Side-chain substitutions in a minibinder against a NifU-related protein

The target is the NifU-related protein from Candidatus Mycoplasma haematominutum.

Target sequence: MYLYHFLVYNLARMTKYFIDDPSFAKMKPFKNPNCEDEMKIIVKSNSMRVEGIKVQCKGCALMKASINAVCLEIEDKPLRQAISIINNYLDMLNGLQYHEILLSENLRIMNLFQDSAHRMECILLGAESMKKVLTHGGS

Starting binder sequence: NMTPTERLLEAFIIFSTQEKLSPEIKKRLIDGLEDLIKIAKKDKDDALEFFASNLLEAVKKAN

Computed backbone of the complex, before any changes:
Amino acid sequence: MYLYHFLVYNLARMTKYFIDDPSFAKMKPFKNPNCEDEMKIIVKSNSMRVEGIKVQCKGCALMKASINAVCLEIEDKPLRQAISIINNYLDMLNGLQYHEILLSENLRIMNLFQDSAHRMECILLGAESMKKVLTHGGS
Amino acid sequence: NMTPTERLLEAFIIFSTQEKLSPEIKKRLIDGLEDLIKIAKKDKDDALEFFASNLLEAVKKAN
């Protein structure tokens, strides 16, 4: 049913986390090798919880919808829980076994685009980028 | 007086609630979605362009 696509459209237009920061200019973006999609992410660095999320991105609507869905789910969560949520989401997107009841509707509906590898690359970038930030010192 | 987002929602509702599209409703949906795509391109609204185009393709394939 195409009505669920409108929910993804609403996620793509959300601006809550798209907050400018002067430090973005000096950051190396996360990129997919075969497209122009780019993403930069800042998370508050001295917190054991996911706080202060700022995102700058260039790219398709599905990439924006995906990172917004991730941010809504992980904001204010303990770091370990946020990483667990992201791993479960990545498992779903990659067609692996996952725990459906542990994903929010905003994350689960991204599965509507599983039939297109190109679209899935856009959807994956944000979650992969956030995982790297949370695990490699963007906290 | 409908915004582009409200027009897109209306198109999704009409398409989703009809088991078959009459030729008249199909033409109205196509014309409206093509207009939304023009607006999206003019405004550089990537989300509107993507979702209006995606729905337009589905409408064109429907019986």

Every structure and binding outcome described here is a computational prediction, not a measurement.

Problem 1. The starting design is the first reference, the design to beat. How does N54D, in binder helix 3, compare?

Solution. The substitution is computed to be about neutral and is not kept. A hydrogen bond to target Arg119 becomes a salt bridge, while binder Phe50 shifts from that arginine to target Ala61. The gains and losses may cancel.

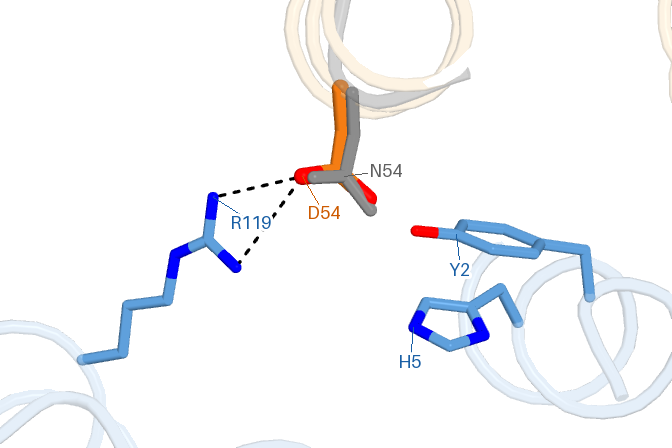
N54D, with the old side chain gray, the new one orange, and target Tyr2, His5 and Arg119 blue. These views use one predicted model apiece and draw its polar contacts as dashes; some don't hold up in repeat predictions, and the text doesn't count them.

Problem 2. What does F50Y, also in helix 3, do?

Solution. It is expected to hurt. Binder Phe50 lies against target Leu62, Phe113 and Arg119. Tyrosine keeps Leu62, reaches Ala61 and hydrogen-bonds to Arg119, but both it and binder Phe51 lose target Phe113. The polar bond apparently cannot repay the lost aromatic packing.

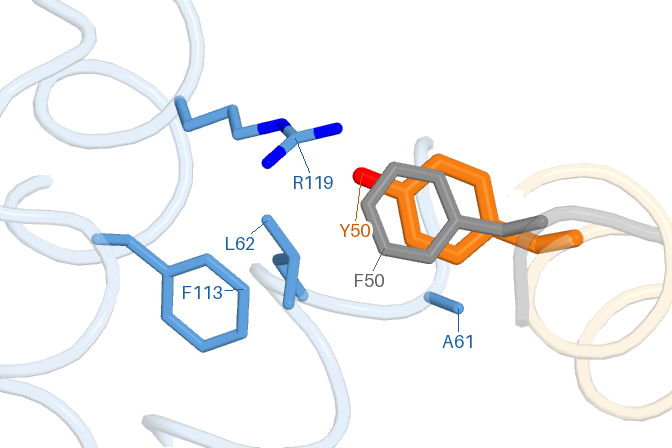
F50Y with target Ala61, Leu62, Phe113 and Arg119.

Problem 3. I13E puts a negative charge on helix 1. What follows?

Solution. The change is computed to be unfavorable. Binder Ile13 only grazes target Leu3, yet the variant cannot be placed reliably on the target. So slight a contact does not explain the result.

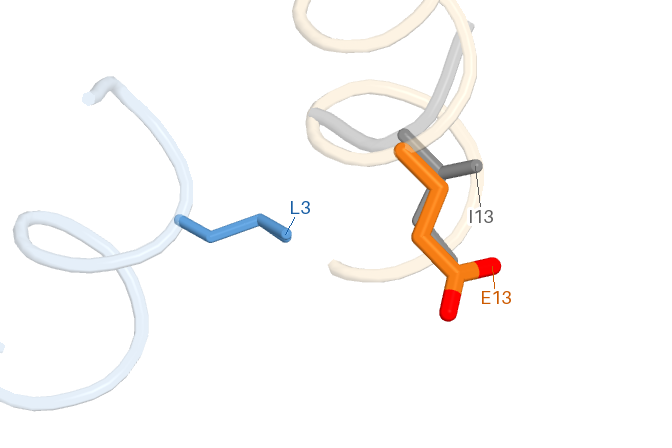
I13E beside target Leu3.

Problem 4. How does removing a methyl group from helix 3, through A47G, affect the design?

Solution. It is expected to hurt greatly. Binder Ala47 rests against target Tyr9, and with glycine the binding mode becomes uncertain. Lost packing and a more flexible helix could both contribute.

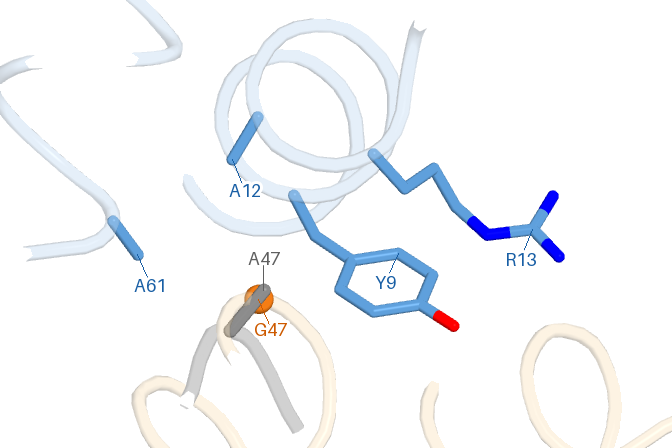
A47G with target Tyr9, Ala12, Arg13 and Ala61.

Problem 5. F12Y adds a hydroxyl to a ring on helix 1. What is the effect?

Solution. This substitution is expected to help, and the variant becomes the reference. Like the phenylalanine before it, binder Tyr12 nestles among target Tyr2, His5 and Phe6, so a ring still meets this aromatic patch. The unchanged contacts do not reveal what the hydroxyl adds.

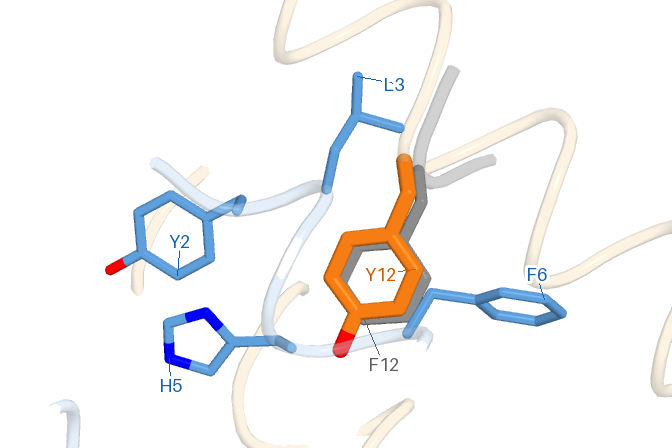
F12Y with target Tyr2, Leu3, His5 and Phe6.

Problem 6. With F12Y carried forward, how does L8Y in helix 1 fare?

Solution. The computed effect is strongly unfavorable. Binder Leu8 fits against target Phe6 and Tyr9, whereas the tyrosine variant finds no dependable position. A large, rigid ring may not fit there.

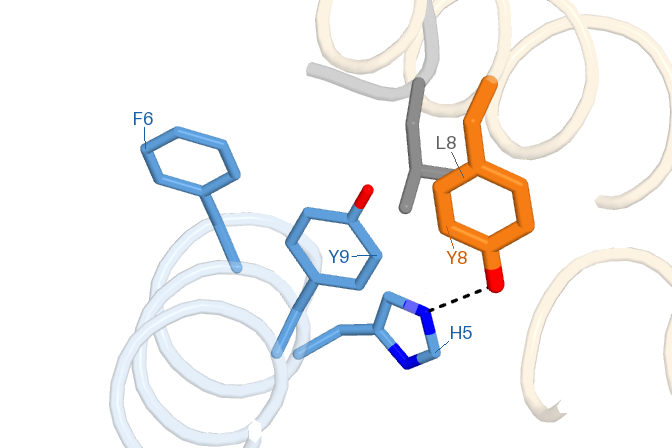
L8Y with target His5, Phe6 and Tyr9.

Problem 7. This round pairs L48Y with N54S in helix 3. What happens?

Solution. Together they are expected to hurt badly. In the reference, binder Leu48 contacts target Tyr9, while binder Asn54 only brushes target Tyr2, His5 and Arg119. The variant has no trustworthy docked structure. Crowding at Tyr9 is plausible, but neither substitution can be blamed alone.

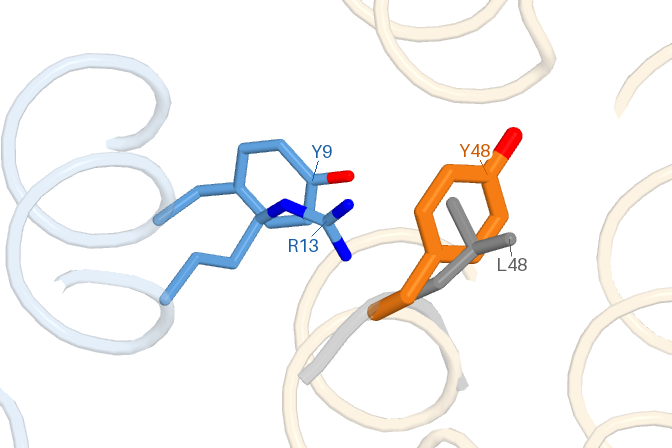
L48Y, with the variant laid onto the earlier design's pose, beside target Tyr9 and Arg13.

Problem 8. What comes of L55G, which removes a side chain from helix 3?

Solution. It is computed to be very unfavorable. The light touch of binder Leu55 on target Tyr2 gives way to no lasting contact, and binder Phe51 loses target Phe113. Glycine may loosen the helix that positions Phe51.

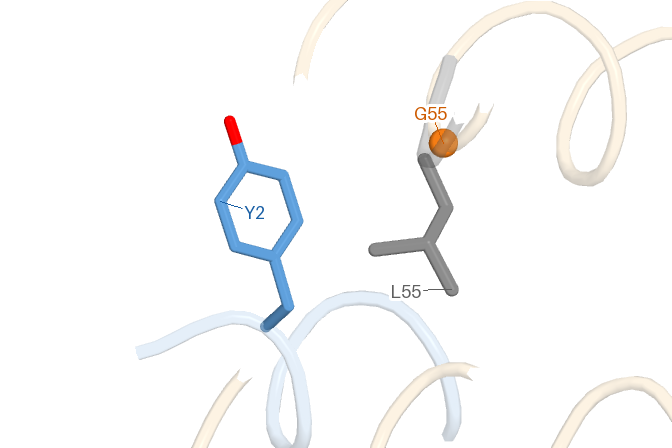
L55G beside target Tyr2.

Problem 9. How does the design respond to S16T in helix 1?

Solution. The added methyl is expected to hurt. Binder Ser16 sits against target Leu3, while threonine meets target Tyr2 instead. Its branched shape may suit the site or the helix less well.

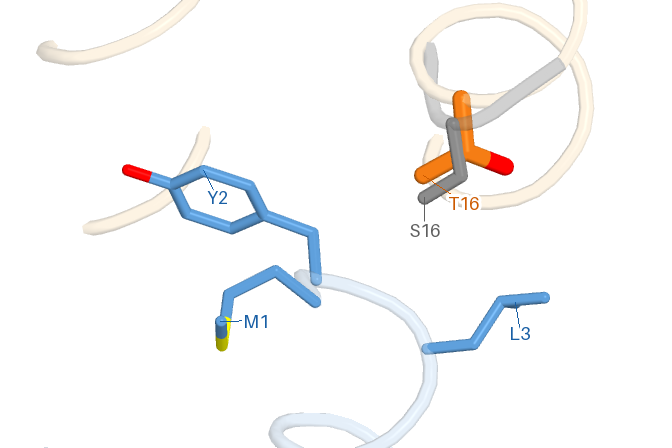
S16T with target Met1, Tyr2 and Leu3.

Problem 10. What results from combining F15M in helix 1 with N54D in helix 3?

Solution. The pair is computed to be favorable, and both join F12Y in the reference. Binder Met15 retains the contact with target Tyr2, and binder Asp54 turns a glancing approach to target Arg119 into a salt bridge. Meanwhile binder Leu8 loses target Phe6, and binder Phe51 loses target His5. Charge pairing and methionine's flexibility may both matter, but N54D was neutral in the starting design and F15M is untested alone, so the credit cannot be divided.

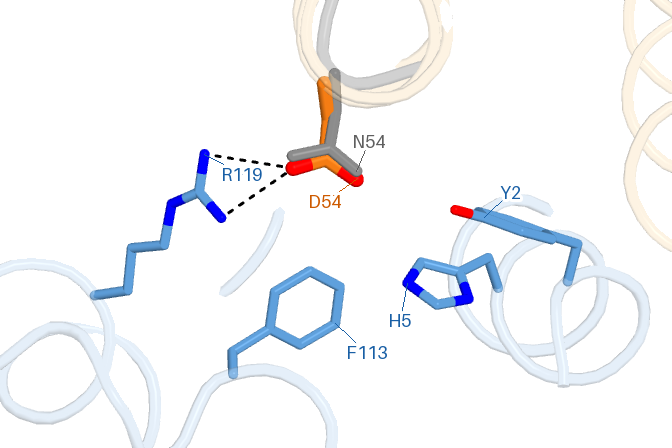
N54D with target Tyr2, His5, Phe113 and Arg119.

Problem 11. L48E brings a carboxylate into helix 3. How does it compare?

Solution. It is expected to hurt severely. Glutamate keeps leucine's contact with target Tyr9 and adds a hydrogen bond to it, while binder Ala47 gains target Arg13. These contacts do not explain the setback, though partly burying a charge may cost more than the bond returns.

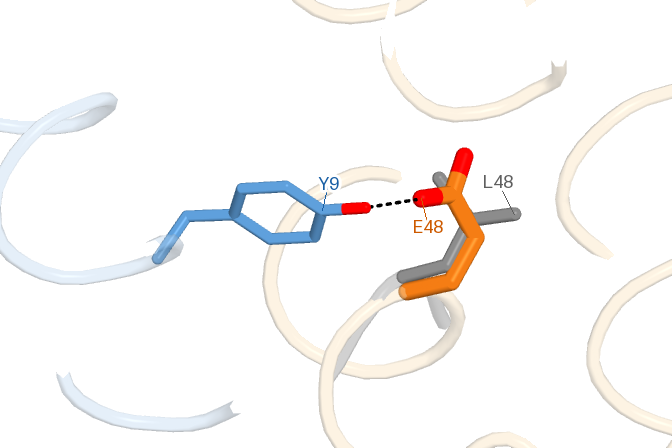
L48E beside target Tyr9.

Problem 12. What is the effect of L8F in helix 1?

Solution. This substitution is computed to be highly unfavorable. Binder Leu8 leans on target Tyr9, and with phenylalanine the complex is no longer well defined. Alongside L8Y, this points to the ring rather than the hydroxyl as the trouble.

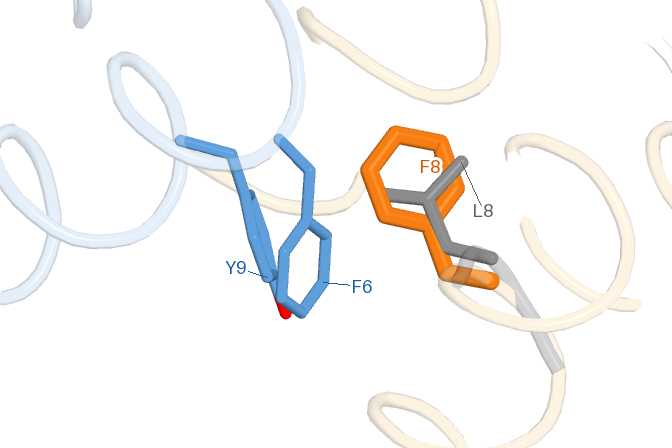
L8F with target Phe6 and Tyr9.

Problem 13. How do Y12H in helix 1 and F51L in helix 3 fare together?

Solution. They are expected to hurt a great deal. Binder Tyr12 covers target Tyr2, His5 and Phe6, and binder Phe51 covers target Val8, Tyr9 and Phe113. With both made smaller, no convincing binding mode emerges. Lost packing is a likely cause, though each substitution's share is unknown.

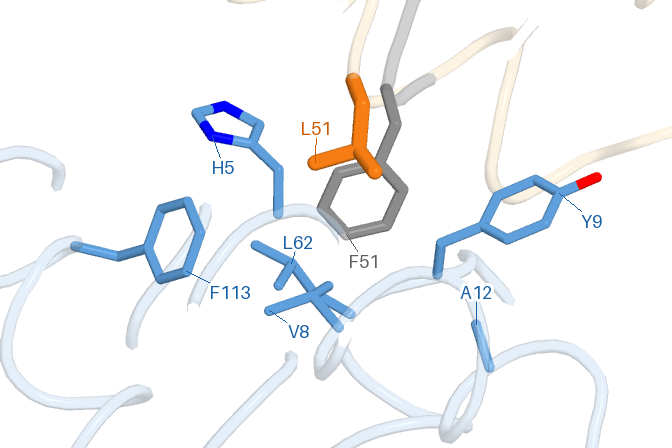
F51L with target His5, Val8, Tyr9, Ala12, Leu62 and Phe113.

Problem 14. What does F51Y in helix 3 do?

Solution. The computed outcome is sharply unfavorable, and the binder's placement becomes uncertain. Target Val8, Tyr9 and Phe113 give binder Phe51 largely nonpolar surroundings, which may offer a hydroxyl neither room nor a partner.

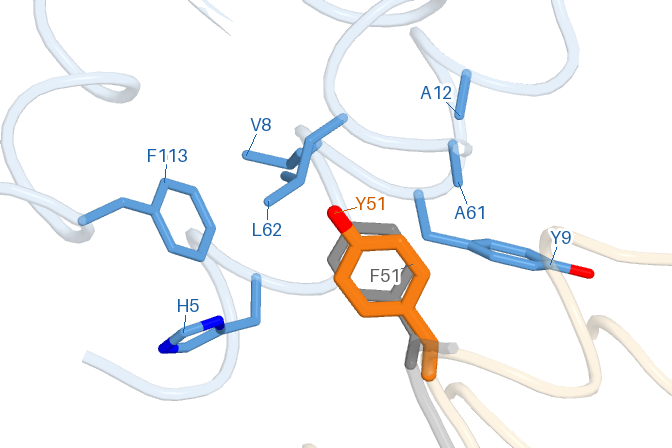
F51Y with target residues including Val8, Tyr9, Ala12 and Phe113.

Problem 15. M15L exchanges one nonpolar side chain for another in helix 1. What follows?

Solution. Leucine is expected to hurt. Both residues touch target Tyr2, so the contacts leave the difference unexplained. Unbranched methionine may adapt better to that ring.

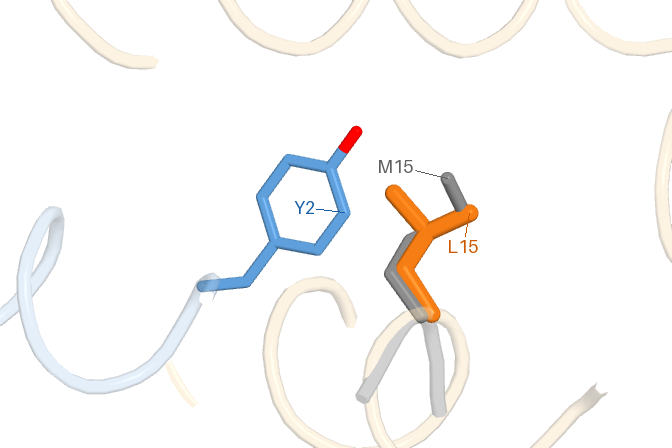
M15L beside target Tyr2.

Problem 16. This round makes L8R and L9F in helix 1. What is the outcome?

Solution. The combination is computed to be strongly unfavorable. Binder Leu8 and Leu9 meet target Tyr9 and Phe6, respectively, and the variant cannot be docked with confidence. The new charge, the added bulk or both could be responsible.

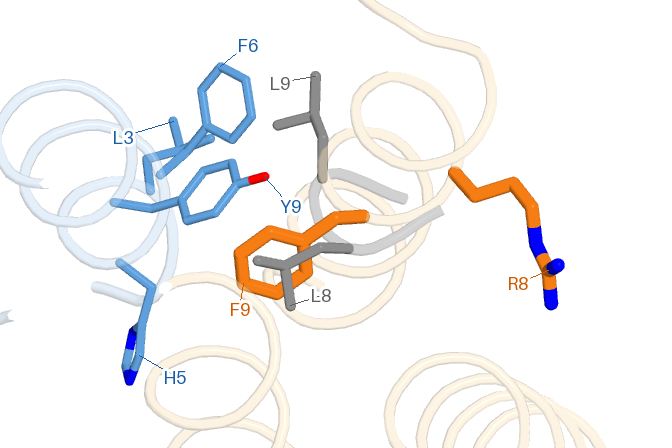
L8R and L9F with target Leu3, His5, Phe6 and Tyr9.

Problem 17. L48I moves a side-chain branch in helix 3. How does the design fare?

Solution. The substitution is expected to help and enters the reference. Isoleucine preserves the nonpolar contact with target Tyr9. Elsewhere, binder Ser16 gains a hydrogen bond to the backbone of target Tyr2, binder Phe51 reaches target Ala12, and binder Asp54 meets target Phe113. The new shape may let both helices settle more snugly.

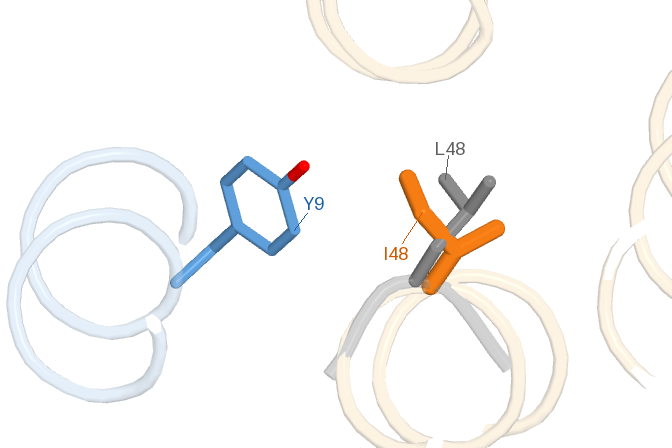
L48I beside target Tyr9.

The best design overall carries F12Y, F15M, L48I and N54D, and is computed to be far more favorable than the start, with a confidently predicted interface.

Final binder sequence: NMTPTERLLEAYIIMSTQEKLSPEIKKRLIDGLEDLIKIAKKDKDDAIEFFASDLLEAVKKAN

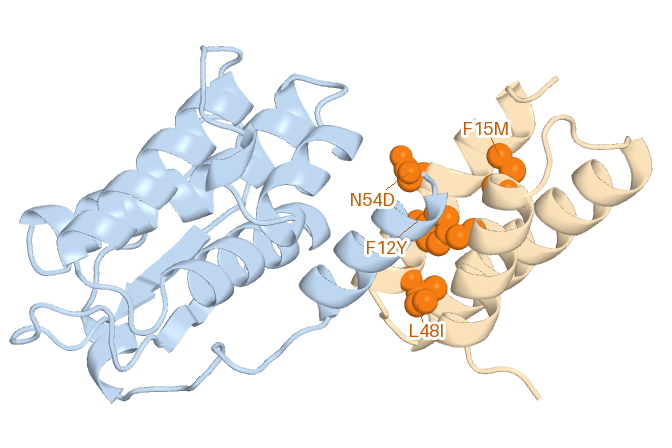
The final complex, with the target pale blue, the binder pale orange and side chains that differ from the start as orange spheres.

The predictions favor a binder that fits closely around the target's aromatic residues. At target Tyr9 and Phe6, they favor aliphatic side chains, namely binder Leu8, Leu9, Ala47 and Ile48, with binder Thr5 hydrogen-bonding to target Tyr9 and Arg13. Rings are preferred at binder positions 12, 50 and 51: tyrosine at 12 against target Tyr2, His5 and Phe6, and phenylalanine at 50 and 51 around target Phe113. Binder Met15, Leu55 and Ala58 surround target Tyr2, whose backbone bonds to binder Ser16. Binder Asp54 pairs with target Arg119, although it lies near the like charge of target Asp115 and showed a gain only together with Met15.

The predictions argue against rings at binder position 8, glutamate at 13 or 48, glycine at 47 or 55, and tyrosine at 50 or 51. Even leucine at 15 and threonine at 16 are disfavored, which suggests that shape matters here as well as chemical class.